User: How does a nanobody grip a patch of strands where exposed hydrophobic side chains lie among acidic ones? The target is a chromo domain-containing protein from Gemmatimonadota.

Target sequence: MKDATLGGYIREHERPPAFEGRDGDSYTVEIITELSDEGTWCAYLFFLRWEGDEPIGHVESEYLVEAATEAAVRAEVGKLTLHEVRRVLDGLVSG

Starting nanobody: QVQLVESGGGLVQPGRSLRLSCAASGYTGSFPLMAWYRQAPGKQRELVASITVGGGTYYADSVKGRFTISRDNGKNTVYLQMNSLKPEDTAVYYCNVNLGDYWGQGTQVTVSS

Predicted starting complex, target first:
């Protein structure tokens, strides 16, 4: 069975997926896009750390994708499976 | 340079309402998390409400059911609707991005008879 993608999950559930990080904390993920000074778009993953329903911190990946449009970078990051997203998170919180 | 500008504070009687606005400029994307903090004289600054780019909200227990946070992602603007105001809500209210990355100058809210 094919794992859900980040973009597919968000479309289906209309909310970000949640993960328990390797550190034992609860996280949700957002795809963040930025326009560079050179006129290209970049995208990365922004993880919010939660205590109950209160946001208490964040960690973020490096830029994962660069392209000419915001839609292109968002779509490319959205192709990551939830397993791949979890691995990115675990790399950020475990070292 | 990111700049945050708050507006909408003032002096009101208990039980009345105010709506705060915060406009962010100098950024070409959407902020992952926008929030309102407040600080009363002699107290530490506290998180009042937050909202993610995806619309997820958090409220401190002291304001649940009375305050509503919302945002307009296209304008990088966050709002705080404050209903049923109490004297205990008297504070300077600060706009914030990403749990402390950027702060506004604050807007005073005073609730007094």
């Amino acid at each position: 069975m094919k794992d859900a993608t980040l973009g597919g999950y968000i479309r289906e559930h209309e909310r970000p997926p949640a993960f328990e990080g390797r550190d034992g904390d609860s996280y949700t993920v957002e795809i963040i896009t930025e326009l560079s000074d050179e006129g290209t778009w970049c995208a990365y993953l922004f993880f919010l750390r939660w205590e109950g329903d209160e946001p208490i911190g964040h960690v973020e990946s490096e830029y994962l994708v660069e392209a000419a449009t915001e839609a292109a970078v968002r779509a490319e990051v959205g192709k990551l499976t939830l397993h791949e997203v979890r691995r990115v998170l675990d790399g950020l919180v475990s070292g | 340079q990111v700049q945050l500008v708050e507006s909408g504070g003032g002096l009101v009687q208990p039980g009345r309402s105010l709506r705060l606005s915060c406009a962010a400029s100098g950024y070409t994307g959407s902020f992952p998390l926008m929030a309102w903090y407040r600080q009363a004289p002699g107290k530490q600054r506290e998180l009042v409400a937050s909202i993610t780019v995806g619309g997820g909200t958090y409220y401190a227990d002291s304001v649940k059911g009375r305050f509503t946070i919302s945002r307009d992602n296209g304008k990088n603007t966050v709002y705080l609707q404050m209903n049923s105001l109490k004297p205990e809500d008297t504070a300077v209210y600060y706009c914030n991005v990403n749990l402390g990355d950027y702060w506004g100058q604050g807007t005073q809210v005073t609730v007094s008879s």

Expert: It has to cover the greasy groups without stranding carboxylates away from water or polar partners. All structures and effects here are computed by modelling the complex, not measured. Numbering runs sequentially along each chain, not by an antibody scheme. Replacements are in the binder, and each variant is compared with its parent, the best design so far.

User: What does G29→T + G54→D + N98→G do?

Expert: It ranks far worse, with no reliable placement on the target. Binder N98 originally rests against target F46, while G29 and G54 only graze target T33 and E30. Glycine removes the side chain at 98, and aspartate may repel E30, but these effects cannot be separated.

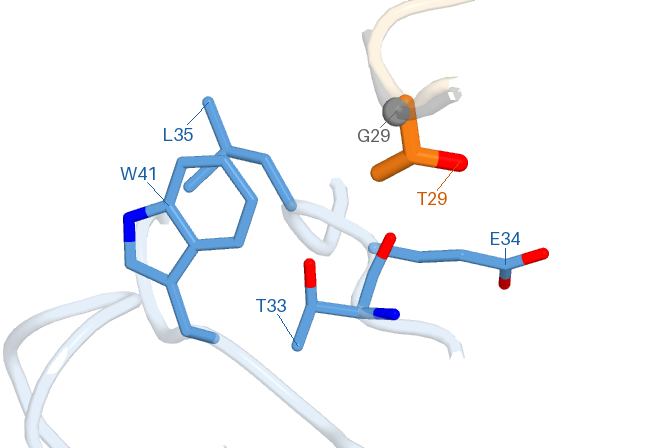
G29→T near target T33, E34 and L35, overlaid on the parent's pose, with the old side chain gray, the new orange and target residues blue. The close-ups each come from a single predicted structure, whose polar contacts are dashed; some don't hold up in repeat predictions, and the text doesn't count them.

User: And G56→I + Y58→K, both in CDR2?

Expert: Predicted binding is much weaker, and the docking becomes uncertain. The parent's G56 has no steady partner, but its Y58 lies against target D53, E54 and P55. Losing that broad ring may be costly.

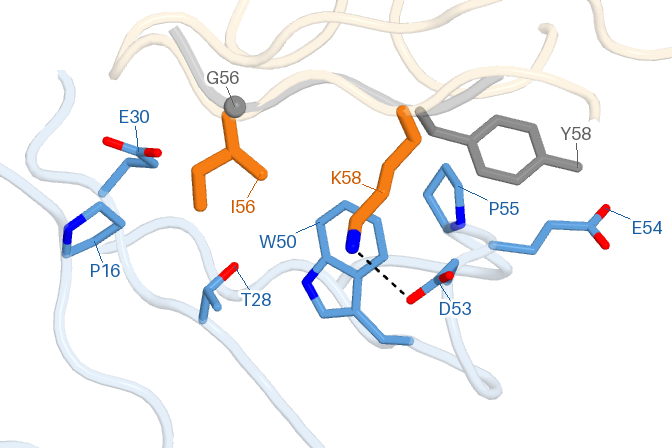
Y58→K and G56→I with target P16, T28, W50 and D53 to P55.

User: How about T28→I + T52→N + N98→W?

Expert: This comes out far behind in the prediction, without a dependable pose. Isoleucine lacks the hydroxyl that lets binder T28 hydrogen-bond to the target's L35 backbone. The residues touching target W50 and F46 change too, so the cause is unclear.

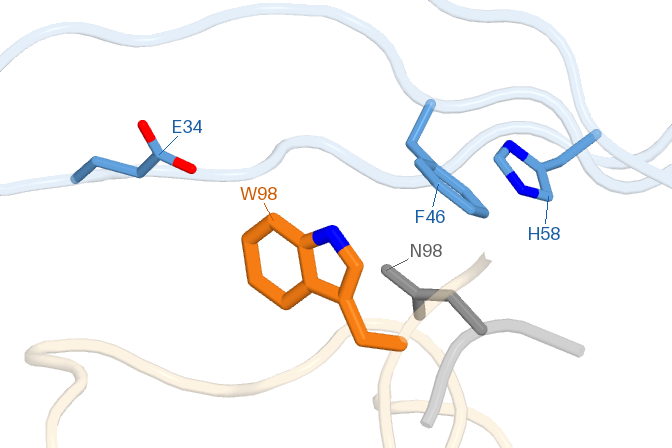
N98→W overlaid on the parent's pose, near target E34, F46 and H58.

User: What about Y58→K alone?

Expert: It ranks worse, and the model cannot settle the complex. A positive charge seems suited to target D53 and E54, but in this parent the tyrosine's flat surface apparently offers more.

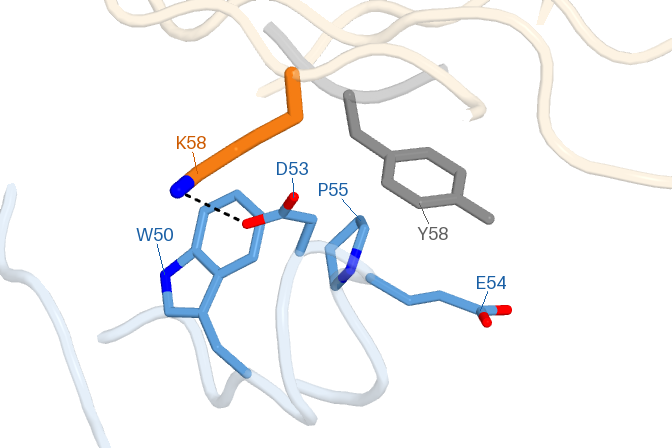
Y58→K beside target W50, D53, E54 and P55.

User: And G54→K + Y58→K?

Expert: The pair is predicted to impair binding severely, leaving no trustworthy arrangement. It removes the same ring and adds a long side chain near target E30. Extra positive charge does not appear sufficient on this acidic surface.

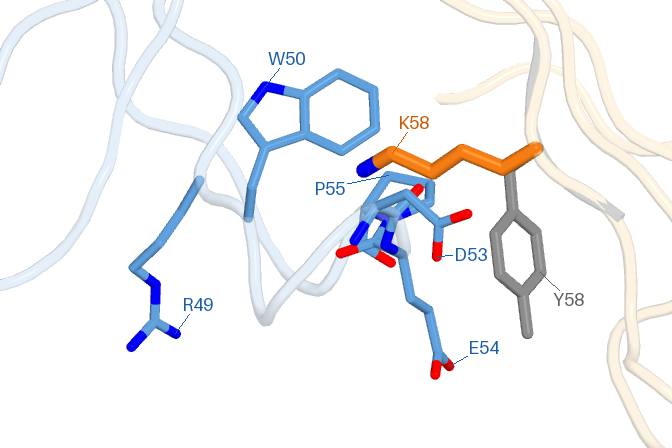
Y58→K overlaid on the parent's pose, near target W50, D53, E54 and P55.

User: What happens with D101→T in CDR3?

Expert: It is predicted to be very harmful, and the binder's position becomes doubtful. Binder D101 merely brushes target H58, so contacts do not explain the loss. The aspartate may support the loop's shape.

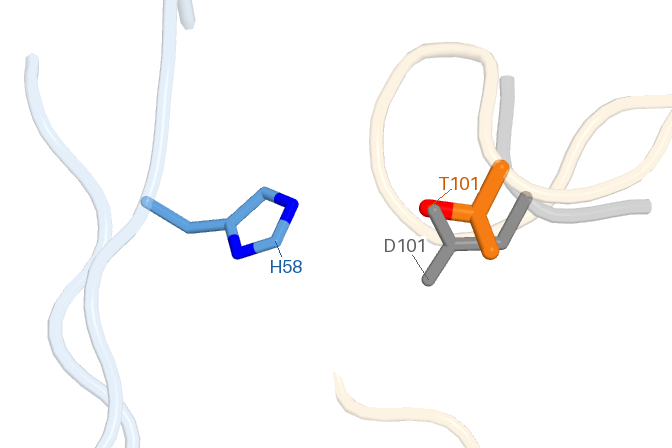
D101→T near target H58.

User: How does T52→L + V53→A fare?

Expert: Far behind in the prediction, with no convincing docking. In the parent, T52 leans on target W50 and V53 on target E30. Enlarging one while shrinking the other may spoil CDR2's fit.

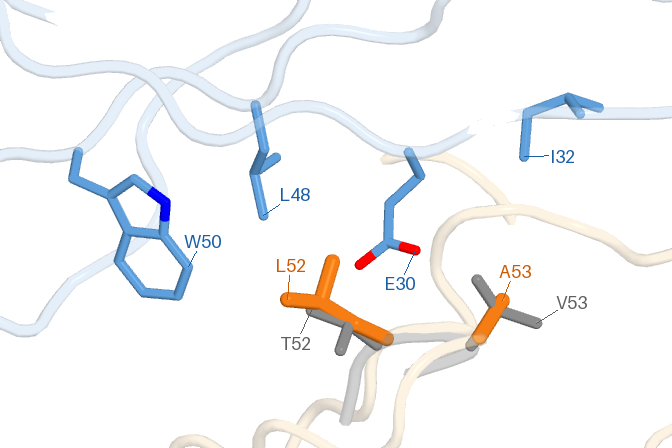
T52→L and V53→A with target E30, I32, L48 and W50.

User: And P32→V in CDR1?

Expert: It is predicted to improve binding and becomes the parent. Valine keeps proline's contacts with target I32 and F46 and also reaches E30. Its branched hydrocarbon, on a freer backbone, may suit this greasy patch better. Elsewhere, binder Y58 gains a hydrogen bond to target E54, and binder L99 trades target I56 for L48 and H58. Binder Y27 loses its hydrogen bond to target E34, and V53 its contact with target E30.

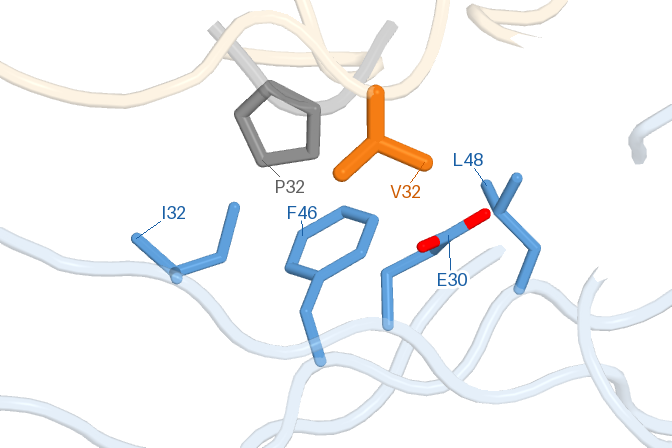
P32→V among target E30, I32, F46 and L48.

User: What does S50→T + L99→I do?

Expert: It ranks much worse and has no secure pose. Binder S50 hardly meets target P55, whereas L99 lies across target L48, P55, G57 and H58. Both newcomers branch close to the backbone, which might be awkward in this arrangement.

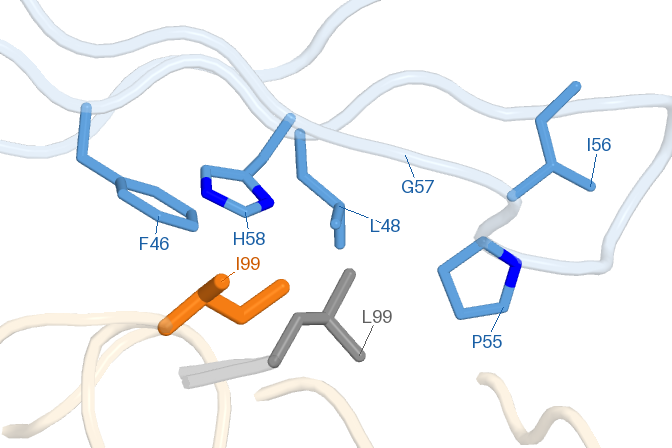
L99→I with target F46, L48 and P55 to H58.

User: And S30→D + G56→L + L99→I?

Expert: Predicted binding is far weaker, again with uncertain placement. Besides altering L99's contacts and enlarging the unengaged G56, this puts an acid where binder S30 skims target I31 to T33 and R74. Nearby target E34 could repel it, though that is not isolated.

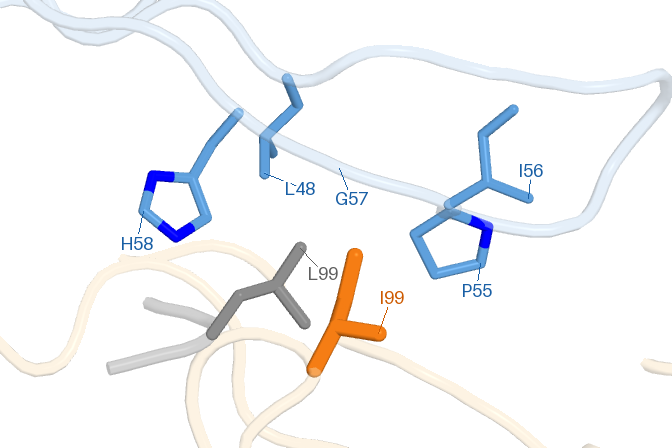
L99→I beside target L48 and P55 to H58.

User: What about G29→H + T52→I + N98→W?

Expert: This falls far behind in the prediction, and no clear pose emerges. Larger side chains arrive beside target T33 and E34, W50, and F46 respectively, so crowding is plausible.

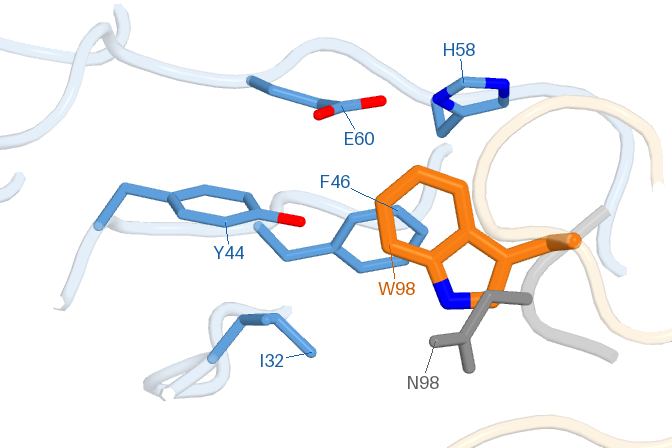
N98→W overlaid on the parent's pose, near target I32, Y44, F46 and H58.

User: And G56→L + Y58→K + L99→I?

Expert: It comes out ahead in the prediction and becomes the parent, with a shifted pose. Binder L56 covers target P16 and T28, where glycine made no lasting contact. K58 gives up tyrosine's contacts with target E54 and P55 to lie along W50 and form a salt bridge with D53. I99 meets target P55, I56 and G57, releasing L48 and H58.

Binder S30 now hydrogen-bonds to target E34, and binder T52 leaves target W50 to hydrogen-bond with E30. Binder N98 loses target F46. Each replacement appeared earlier in a losing variant, so the benefit probably depends on the combination and its new seating.

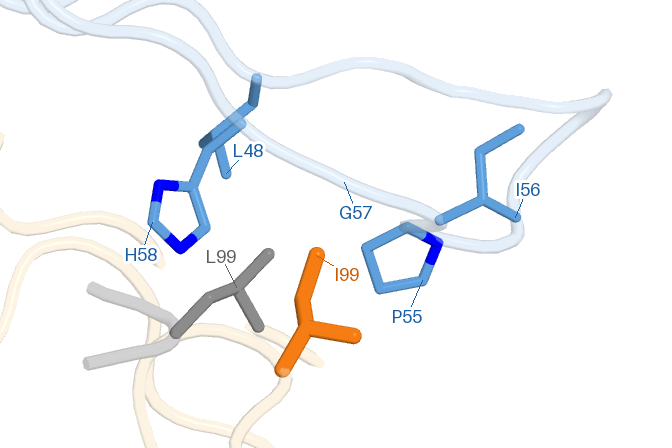
L99→I with target L48 and P55 to H58.

User: What does G54→V + L56→I + I99→G do?

Expert: It ranks far worse. Binder position 54 loses its backbone hydrogen bond to target E30, and binder T52 lets go of E30 too. I56 keeps target P16 but not T28. G99 exchanges side-chain packing for a backbone hydrogen bond with target G57, while binder N98 loses its bond to target H58. New contacts elsewhere, including binder Y37 with target E54, apparently cannot compensate.

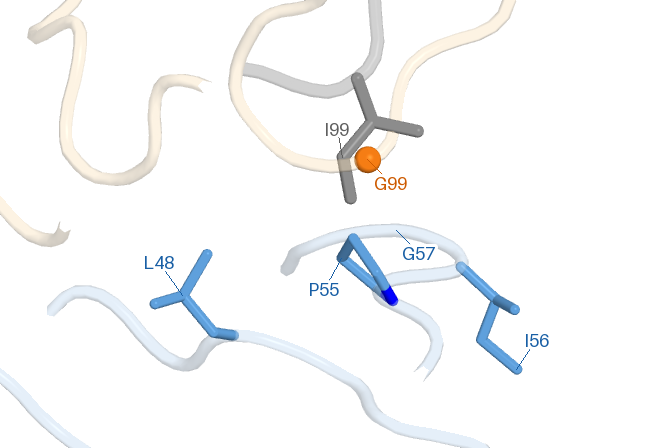
I99→G near target L48, P55, I56 and G57.

User: How about G29→N + S50→T?

Expert: These are predicted to be helpful, and both carry forward. Serine only grazed target W50, whereas threonine, with its extra methyl, nestles against W50 and P55. Binder position 29 has no steady partner before or after. That points to T50, though the pair is not separated.

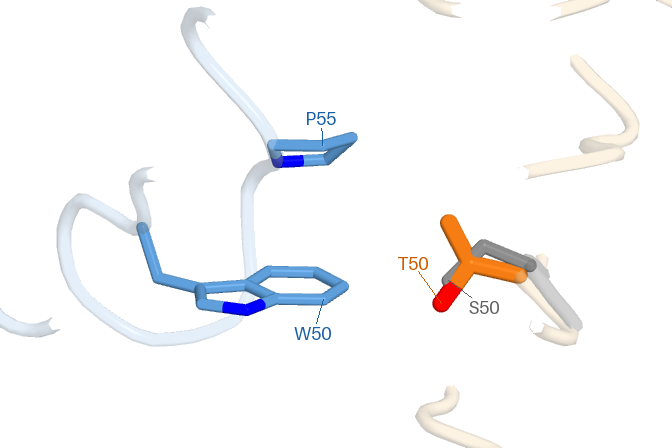
S50→T beside target W50 and P55.

User: And G54→V + K58→R?

Expert: Predicted binding is much weaker. Arginine still touches target W50 and D53, but the salt bridge is gone and it hydrogen-bonds to the target's G52 backbone instead. Binder position 54 loses its bond to target E30, and binder T52 and V53 also come away from that glutamate.

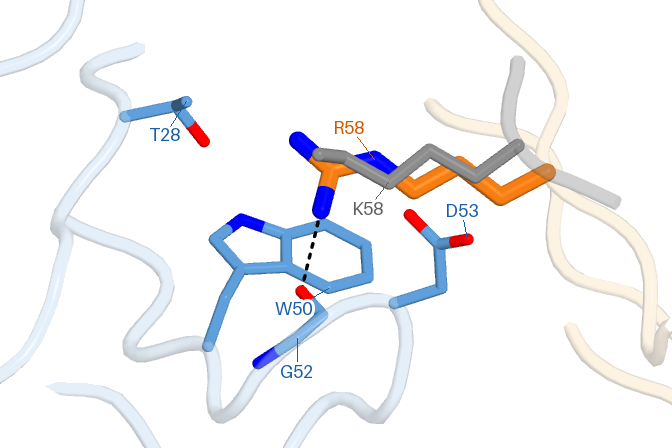
K58→R with target T28, W50, G52 and D53.

User: What about G54→V alone?

Expert: It is predicted to be very harmful, leaving the pose unresolved. Glycine probably permits the backbone shape or close approach needed to bond with target E30. That fits every variant replacing G54 ranking far worse, and could explain much of the loss when valine had company.

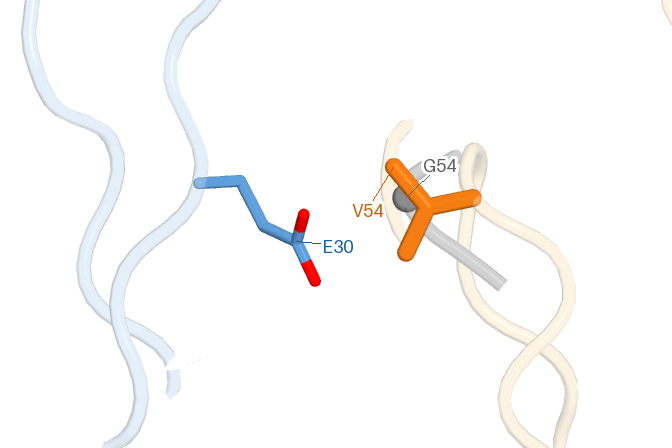
G54→V beside target E30.

User: Which design is best overall?

Expert: The one carrying G29→N + P32→V + S50→T + G56→L + Y58→K + L99→I. It ranks far better than the start, and its interface is predicted with confidence.

Final sequence: QVQLVESGGGLVQPGRSLRLSCAASGYTNSFVLMAWYRQAPGKQRELVATITVGGLTKYADSVKGRFTISRDNGKNTVYLQMNSLKPEDTAVYYCNVNIGDYWGQGTQVTVSS

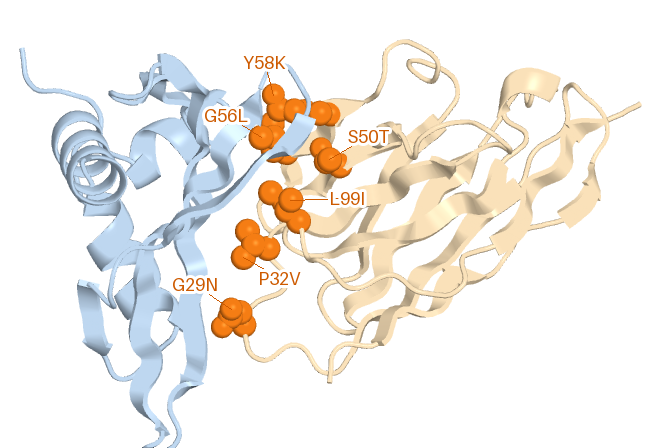
The final complex, with the target pale blue, the binder pale orange and side chains that differ from the start as orange spheres.

User: So what does this target want from a binder?

Expert: The predictions favor aliphatic side chains over its hydrophobic patches: binder V32 on target I32 and F46, L33 on L48 and P55, L56 on P16 and T28, and I99 on P55 to G57. Binder T50 fits against target W50 and P55, with framework L47 also covering P55.

They also favor well-placed partners for the acids. Binder T52 and the G54 backbone hydrogen-bond to target E30, with binder V53 alongside. Binder S30 bonds to target E34, and binder K58 pairs with target D53, though lysine is favored only in the shifted pose, together with L56 and I99.

The clearest things to avoid are valine at binder 54, threonine in place of D101, and exchanging Y58 for lysine on its own in the starting design. Tryptophan at 98 and replacements of T52 also look unfavorable, but appear only alongside other changes.